# Nanobody substitutions against bacterial thioredoxin

Target, bacterial thioredoxin: MTVHFNKEGFEKALATGQPVLVDFWAGWCGPCKMLAPTIEAIGEQYEGKAIVGKLDVDEEQELAIRYGVMSIPTVIFFKDGAEVERKVGVMPVQVYTDVLDKLG

Starting nanobody, numbered sequentially: AVQLQASGGGFVQPGGSLRLSCAASGFTFSDYNMGWFRQAPGKEREFVSYINRNSGRKYYEDSVKGRFTISRDNSKNTVYLQMNSLRAEDTATYYCAALKWQKYVNQRETYWGQGTQVTVSS

Modelled complex:
């Protein structure tokens, strides 16, 4: 299941120390919409193993700027509260799951 | 040619205040969100404050909330950062930036100024 992050939810997810996948997106972004089903599927596959969520760059402008998101979609991976990897643009699902498997 | 000229830096004692200004030219200022970033030697550039072009909503990194105030004056093409209660850890080069999503290409266009030095030391 995917989480729709606000700042509080994002910070709480990082504080768990679990692997966290964050999809930075916006409603006006066509490729972001194309990626959405892939992110939902990953959320289902990794329930209990990772926190999988989405962050709207228009709603959470501070976080998008803080993490230097200059292009969307961008998927950022966290472990123990720290960024460990990011993928810019739409990737095949295996690219994302390979990263999560390394973190788990 | 796009220019962002930051000024107002200097040496100040802990607890002191400075007001940074960033004068912009070469683009339509009112179309851009404006931000302040800082970089201490040996560290990555970090977000300080940001002001939205439409709503005027202001955002601050947690360590500066209550001490720093961002503002903008579209008639003067200028963004400001009022820095109060300065601490040694605020020592850095401060950069202003103009930021705008280029929605056609899903990329954030960003222009950077050259920076102004702020040194907080007793």

Every structure and binding effect described here is computed rather than measured.

## Round 1: Tyr59→Glu

What does Tyr59→Glu do in the binder's CDR2?

Prediction: Binding is computed to be weaker. Tyrosine rests against target Glu62, whereas glutamate only grazes it, suggesting that the ring provides useful packing. The starting design stays.

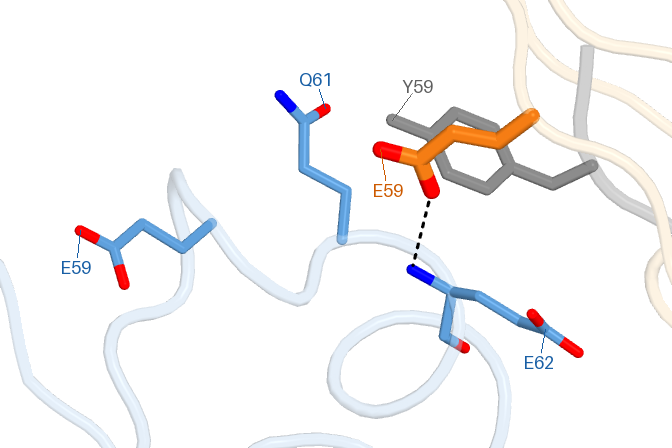
Tyr59→Glu near target Glu59, Gln61 and Glu62, with the old side chain gray, the new orange and target residues blue. Only one of the repeated predictions is pictured each time, with dashes for its possible hydrogen bonds; the text counts only contacts that most of the models share.

## Round 2: Arg108→Ser

How does Arg108→Ser fare in CDR3?

Prediction: It is computed to be strongly unfavorable. Arginine lies against target Met70 and hydrogen-bonds to the backbone of target Val69 and Met70. Serine, probably too short to replace that side chain, yields no reliable pose.

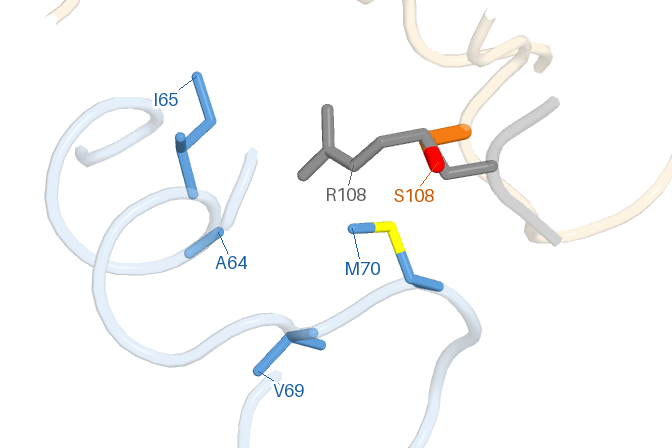
Arg108→Ser beside target Ile65, Val69 and Met70.

## Round 3: Trp101→Val

What follows from Trp101→Val in CDR3?

Prediction: Predicted binding is far weaker. Tryptophan spans target Trp28, Val57, Met70, Ser71 and Ile72, a largely nonpolar patch. The valine variant cannot be placed confidently, suggesting that a small hydrophobic group is insufficient.

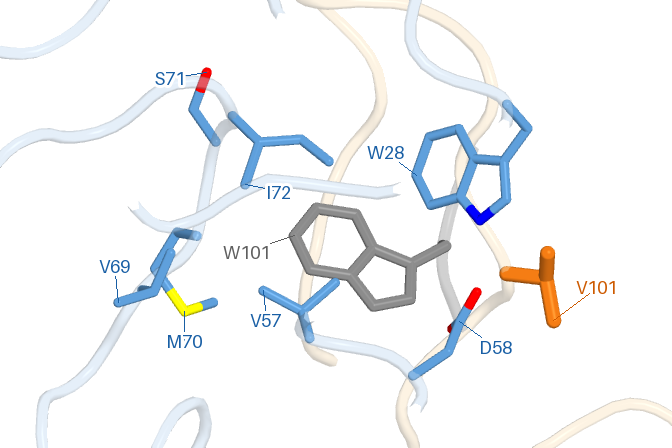
Trp101→Val laid onto the earlier pose, near target Trp28, Val57 and Ile72.

## Round 4: Gln102→Leu

What happens with Gln102→Leu in CDR3?

Prediction: Predicted binding is stronger, and Leu102 is carried forward. Neither residue touches the target consistently, and binder Asn106 loses a backbone hydrogen bond to target Ser71, so the contacts do not explain the gain.

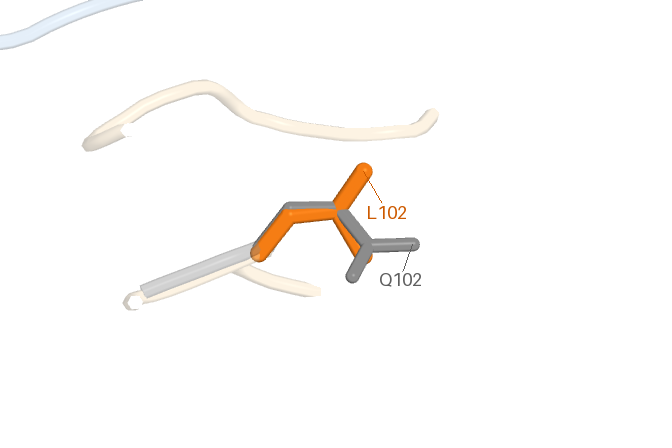
Gln102→Leu, with no target residue close enough to draw.

## Round 5: Thr110→Gln

How does Thr110→Gln in CDR3 affect binding?

Prediction: The substitution is computed to be unfavorable and is dropped. Glutamine settles against target Met70, which threonine only brushes, and binder Trp101 gains contact with target Val69. These added contacts leave the decline unexplained.

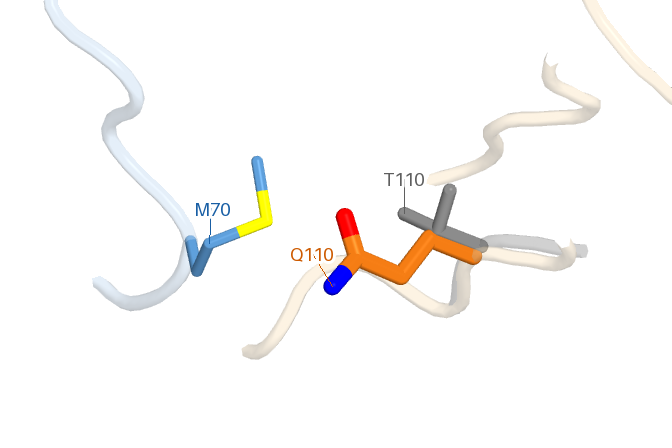
Thr110→Gln beside target Met70.

## Round 6: Tyr50→Trp and Arg108→Met

What comes of pairing Tyr50→Trp in CDR2 with Arg108→Met in CDR3?

Prediction: Predicted binding is much weaker, with no dependable pose. Beforehand, Tyr50 hydrogen-bonds to target Gln61, Arg108 to the target backbone, and both touch target Ile65. Either replacement could disturb these interactions; this round cannot separate them.

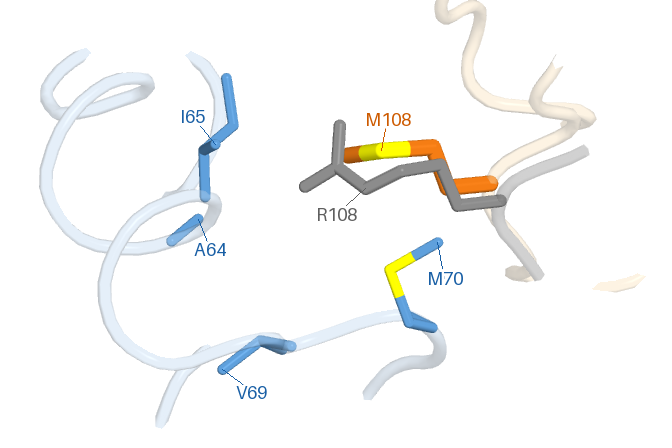
Arg108→Met near target Ile65, Val69 and Met70.

## Round 7: Asn106→Trp

What is the effect of Asn106→Trp in CDR3?

Prediction: Predicted binding is about the same, so asparagine stays. Both residues touch target Cys29 and Ile72, and tryptophan adds target Trp28 and Pro31. Their shared backbone hydrogen bond to Ile72 may matter more than side-chain size.

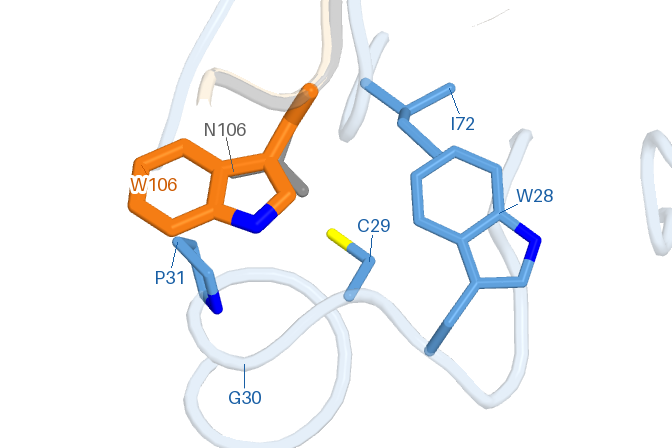
Asn106→Trp among target Trp28, Cys29, Pro31 and Ile72.

## Round 8: Arg108→Glu

How does the design respond to Arg108→Glu in CDR3?

Prediction: The change is computed to be highly unfavorable, leaving the pose uncertain. Glutamate's side chain cannot donate arginine's hydrogen bond to the backbone of target Val69, and probably covers target Ile65 and Met70 less well.

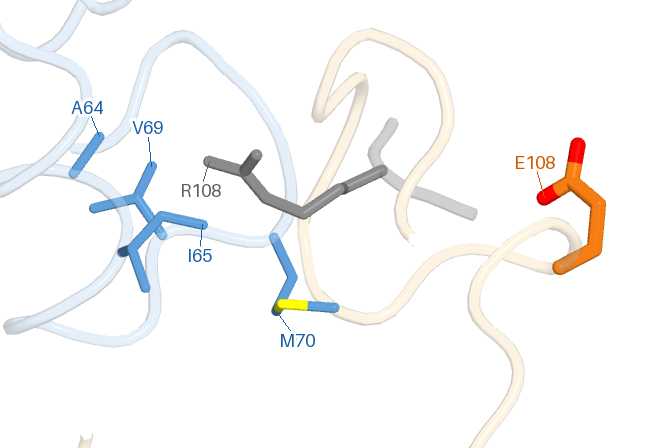
Arg108→Glu laid onto the earlier pose, near target Ile65, Val69 and Met70.

## Round 9: Gly56→Ala

What does Gly56→Ala do in CDR2?

Prediction: It is computed to be favorable and joins Leu102 in the best design so far. Neither residue makes a lasting target contact. Binder Asn52 loses its hydrogen bond to target Gln61, and binder Arg108 its contact with target Ile65. Alanine may stiffen the loop, but the contacts offer no explanation.

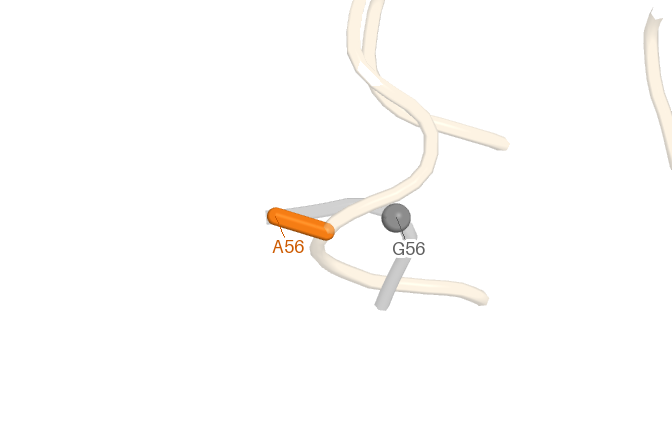
Gly56→Ala, with no target residue within drawing range.

## Round 10: Tyr59→Asn

How does Tyr59→Asn fare in CDR2?

Prediction: Predicted binding is far weaker. Tyrosine now lies against target Gln61 and Glu62, while asparagine keeps no steady contact, probably for lack of reach. Tyrosine stays.

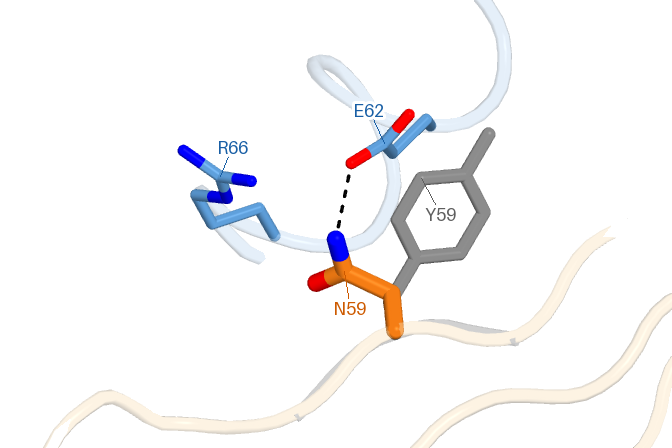
Tyr59→Asn near target Glu62 and Arg66, with the old binder laid onto the new pose.

## Round 11: Asn52→His

What follows from Asn52→His in CDR2?

Prediction: Histidine is computed to be unfavorable and is not kept. Both residues only skim target Gln61, so the contacts reveal no cause.

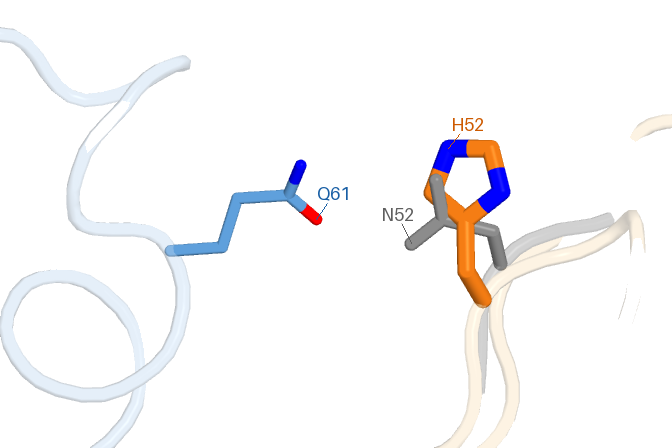
Asn52→His beside target Gln61.

## Round 12: Trp101→His and Lys103→Arg

What do Trp101→His and Lys103→Arg do together in CDR3?

Prediction: The pair is computed to be strongly unfavorable, and no reliable pose emerges. Both original residues lean on target Trp28. Histidine's smaller, more polar ring may cover the nonpolar patch poorly, though neither substitution is tested alone.

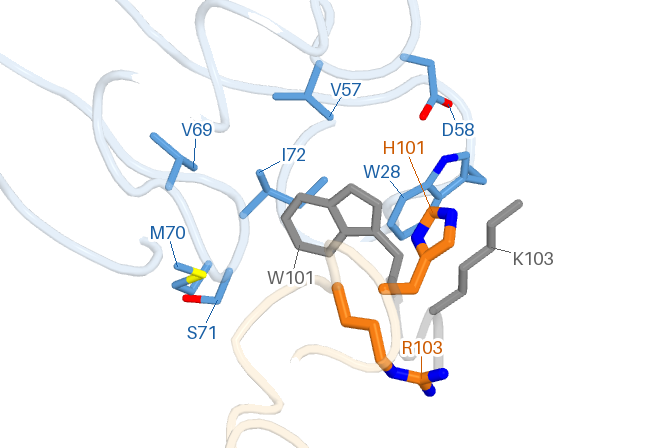
Trp101→His and Lys103→Arg near target Trp28, Val57 and Ile72.

## Round 13: Tyr50→Trp

What happens with Tyr50→Trp alone in CDR2?

Prediction: Predicted binding is much weaker. Tyrosine fits against target Gln61 and Ile65, while the tryptophan variant cannot be placed reliably, perhaps because its ring is too bulky. This substitution could by itself account for round 6.

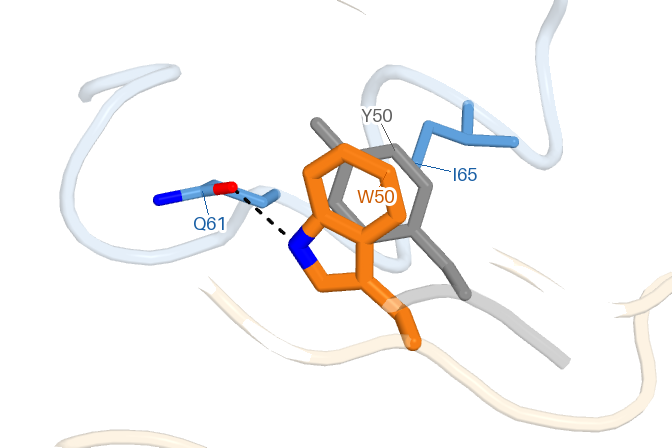
Tyr50→Trp beside target Gln61 and Ile65.

## Round 14: Tyr59→Ala

How does Tyr59→Ala in CDR2 affect binding?

Prediction: Alanine is computed to be very unfavorable. It still touches target Glu62 but loses target Gln61. A new hydrogen bond from binder Asn33 to that glutamine apparently cannot make up for the missing ring.

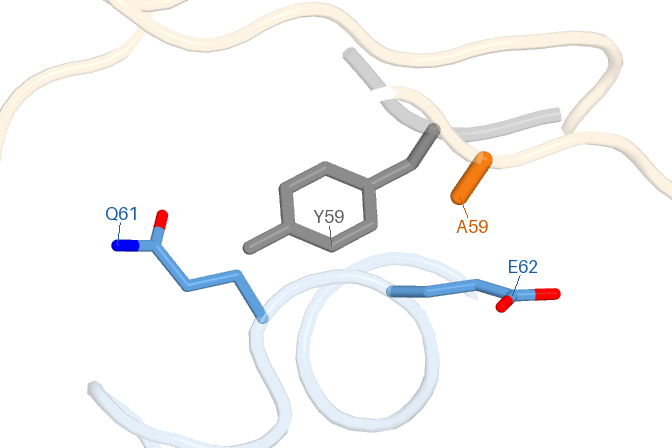
Tyr59→Ala beside target Gln61 and Glu62.

## Round 15: Trp101→Asn

What is the effect of Trp101→Asn in CDR3?

Prediction: Predicted binding is far weaker, and the pose is unresolved. Small, polar asparagine probably cannot reproduce tryptophan's broad packing across target Trp28, Val57, Met70 and Ile72, consistent with the valine and histidine variants.

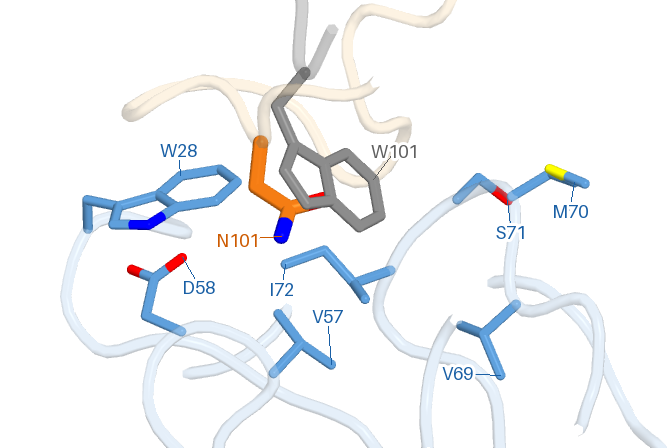
Trp101→Asn near target Trp28, Val57, Met70 and Ile72.

## Round 16: Asn52→Thr and Tyr104→Asp

What comes of combining Asn52→Thr in CDR2 with Tyr104→Asp in CDR3?

Prediction: Predicted binding is stronger, and both enter the best design so far. Threonine, like asparagine, only grazes target Gln61, and position 104 has no steady target contact before or after. Binder Arg108 regains contact with target Ile65, which may help, but neither substitution can be credited individually.

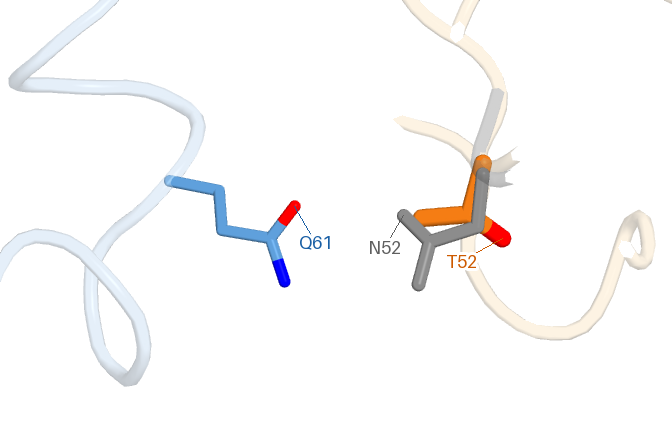
Asn52→Thr beside target Gln61.

## Round 17: Tyr59→Lys and Arg108→Ile

How do Tyr59→Lys in CDR2 and Arg108→Ile in CDR3 fare together?

Prediction: They are computed to be strongly unfavorable. Lysine gives up packing against target Gln61 but forms salt bridges with target Glu60 and Glu62 and a hydrogen bond to target Glu59's backbone. Isoleucine keeps arginine's contacts with target Met70 but loses target Val69 and Ile65.

Binder Phe47 and Tyr50 also leave Ile65, and Tyr50 loses its hydrogen bond to Gln61. These losses seem to outweigh the charge pairing and new contacts from binder Asn33, Leu99 and Gln107.

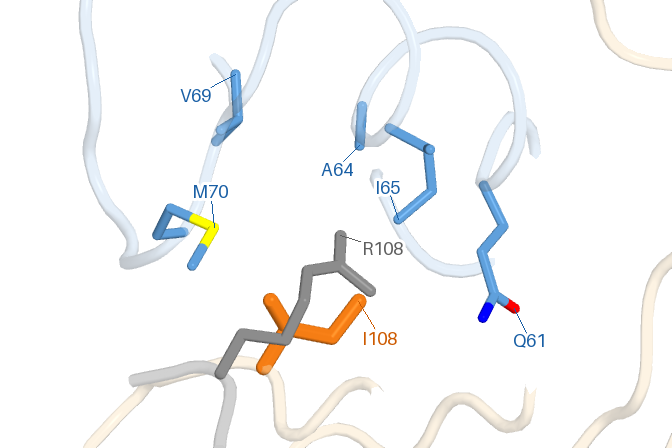
Arg108→Ile near target Gln61, Ile65, Val69 and Met70.

## Round 18: Arg57→Lys and Arg108→Leu

What happens with Arg57→Lys in CDR2 plus Arg108→Leu in CDR3?

Prediction: Predicted binding is weaker, so both arginines stay. Position 57 only brushes the target either way. Leucine preserves the packing and backbone hydrogen bond with target Met70 but loses target Ile65 and Val69, a plausible cause that this pair does not isolate.

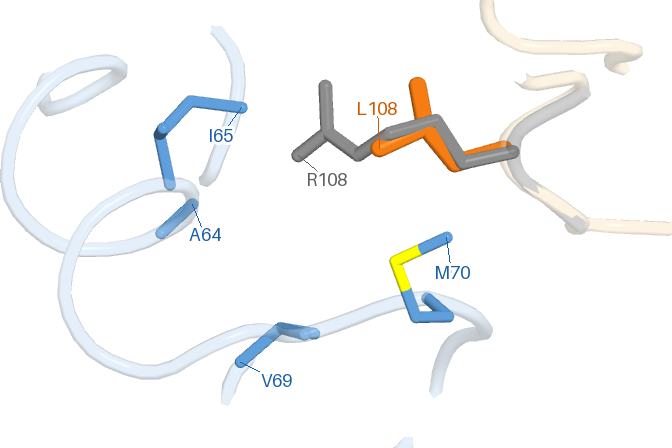
Arg108→Leu near target Ile65, Val69 and Met70.

## Round 19: Arg53→Ser and Gln107→Thr

What do Arg53→Ser in CDR2 and Gln107→Thr in CDR3 do together?

Prediction: The pair is computed to be roughly neutral and is not kept. Position 53 makes no lasting target contact either way. Threonine rests against target Ser71, which glutamine only skims, without evident net benefit.

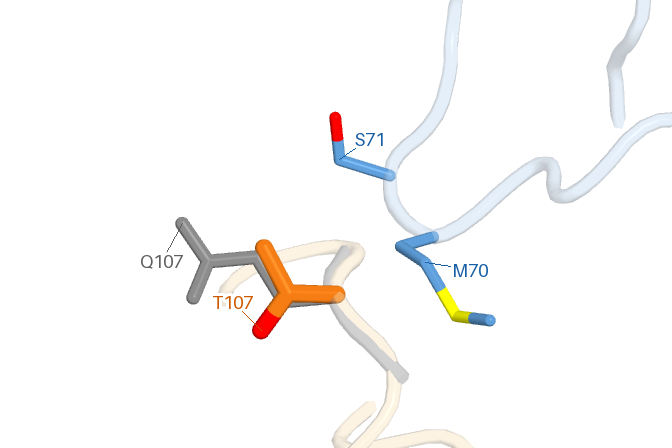
Gln107→Thr beside target Met70 and Ser71.

## Which design is best overall?

It carries Asn52→Thr, Gly56→Ala, Gln102→Leu and Tyr104→Asp. Its predicted binding is far stronger than the starting design's, and its interface is modelled with confidence.

Final sequence: AVQLQASGGGFVQPGGSLRLSCAASGFTFSDYNMGWFRQAPGKEREFVSYITRNSARKYYEDSVKGRFTISRDNSKNTVYLQMNSLRAEDTATYYCAALKWLKDVNQRETYWGQGTQVTVSS

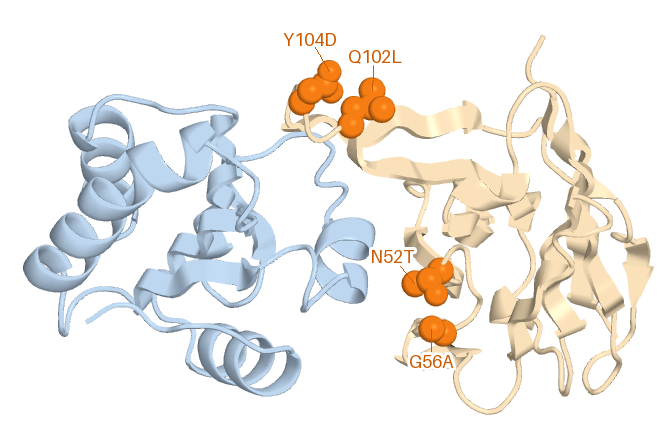
The final complex, with the target pale blue, the binder pale orange and side chains that differ from the start as orange spheres.

## What does this target want from a binder?

In CDR3, the predictions favor a large aromatic, Trp101, across the target's nonpolar patch around Trp28, with binder Lys103 alongside. They also favor a long hydrogen-bond donor, Arg108, lying against target Ile65 and Met70 and reaching the backbone of target Val69. Binder position 106 bonds to target Ile72 through its backbone and accepts asparagine or tryptophan.

Along the target helix bearing Gln61, Glu62 and Ile65, the predictions favor tyrosines at binder positions 50 and 59, next to framework Phe37 and Phe47. Binder Asp62 adds a salt bridge to target Lys7, though these framework positions go untested.

The predictions argue against shrinking binder Trp101, enlarging Tyr50 to tryptophan, or replacing Tyr59 or Arg108, and added contacts alone are no sign of improvement. The computed gains all come from positions with little or no target contact, with the central interface residues left in place.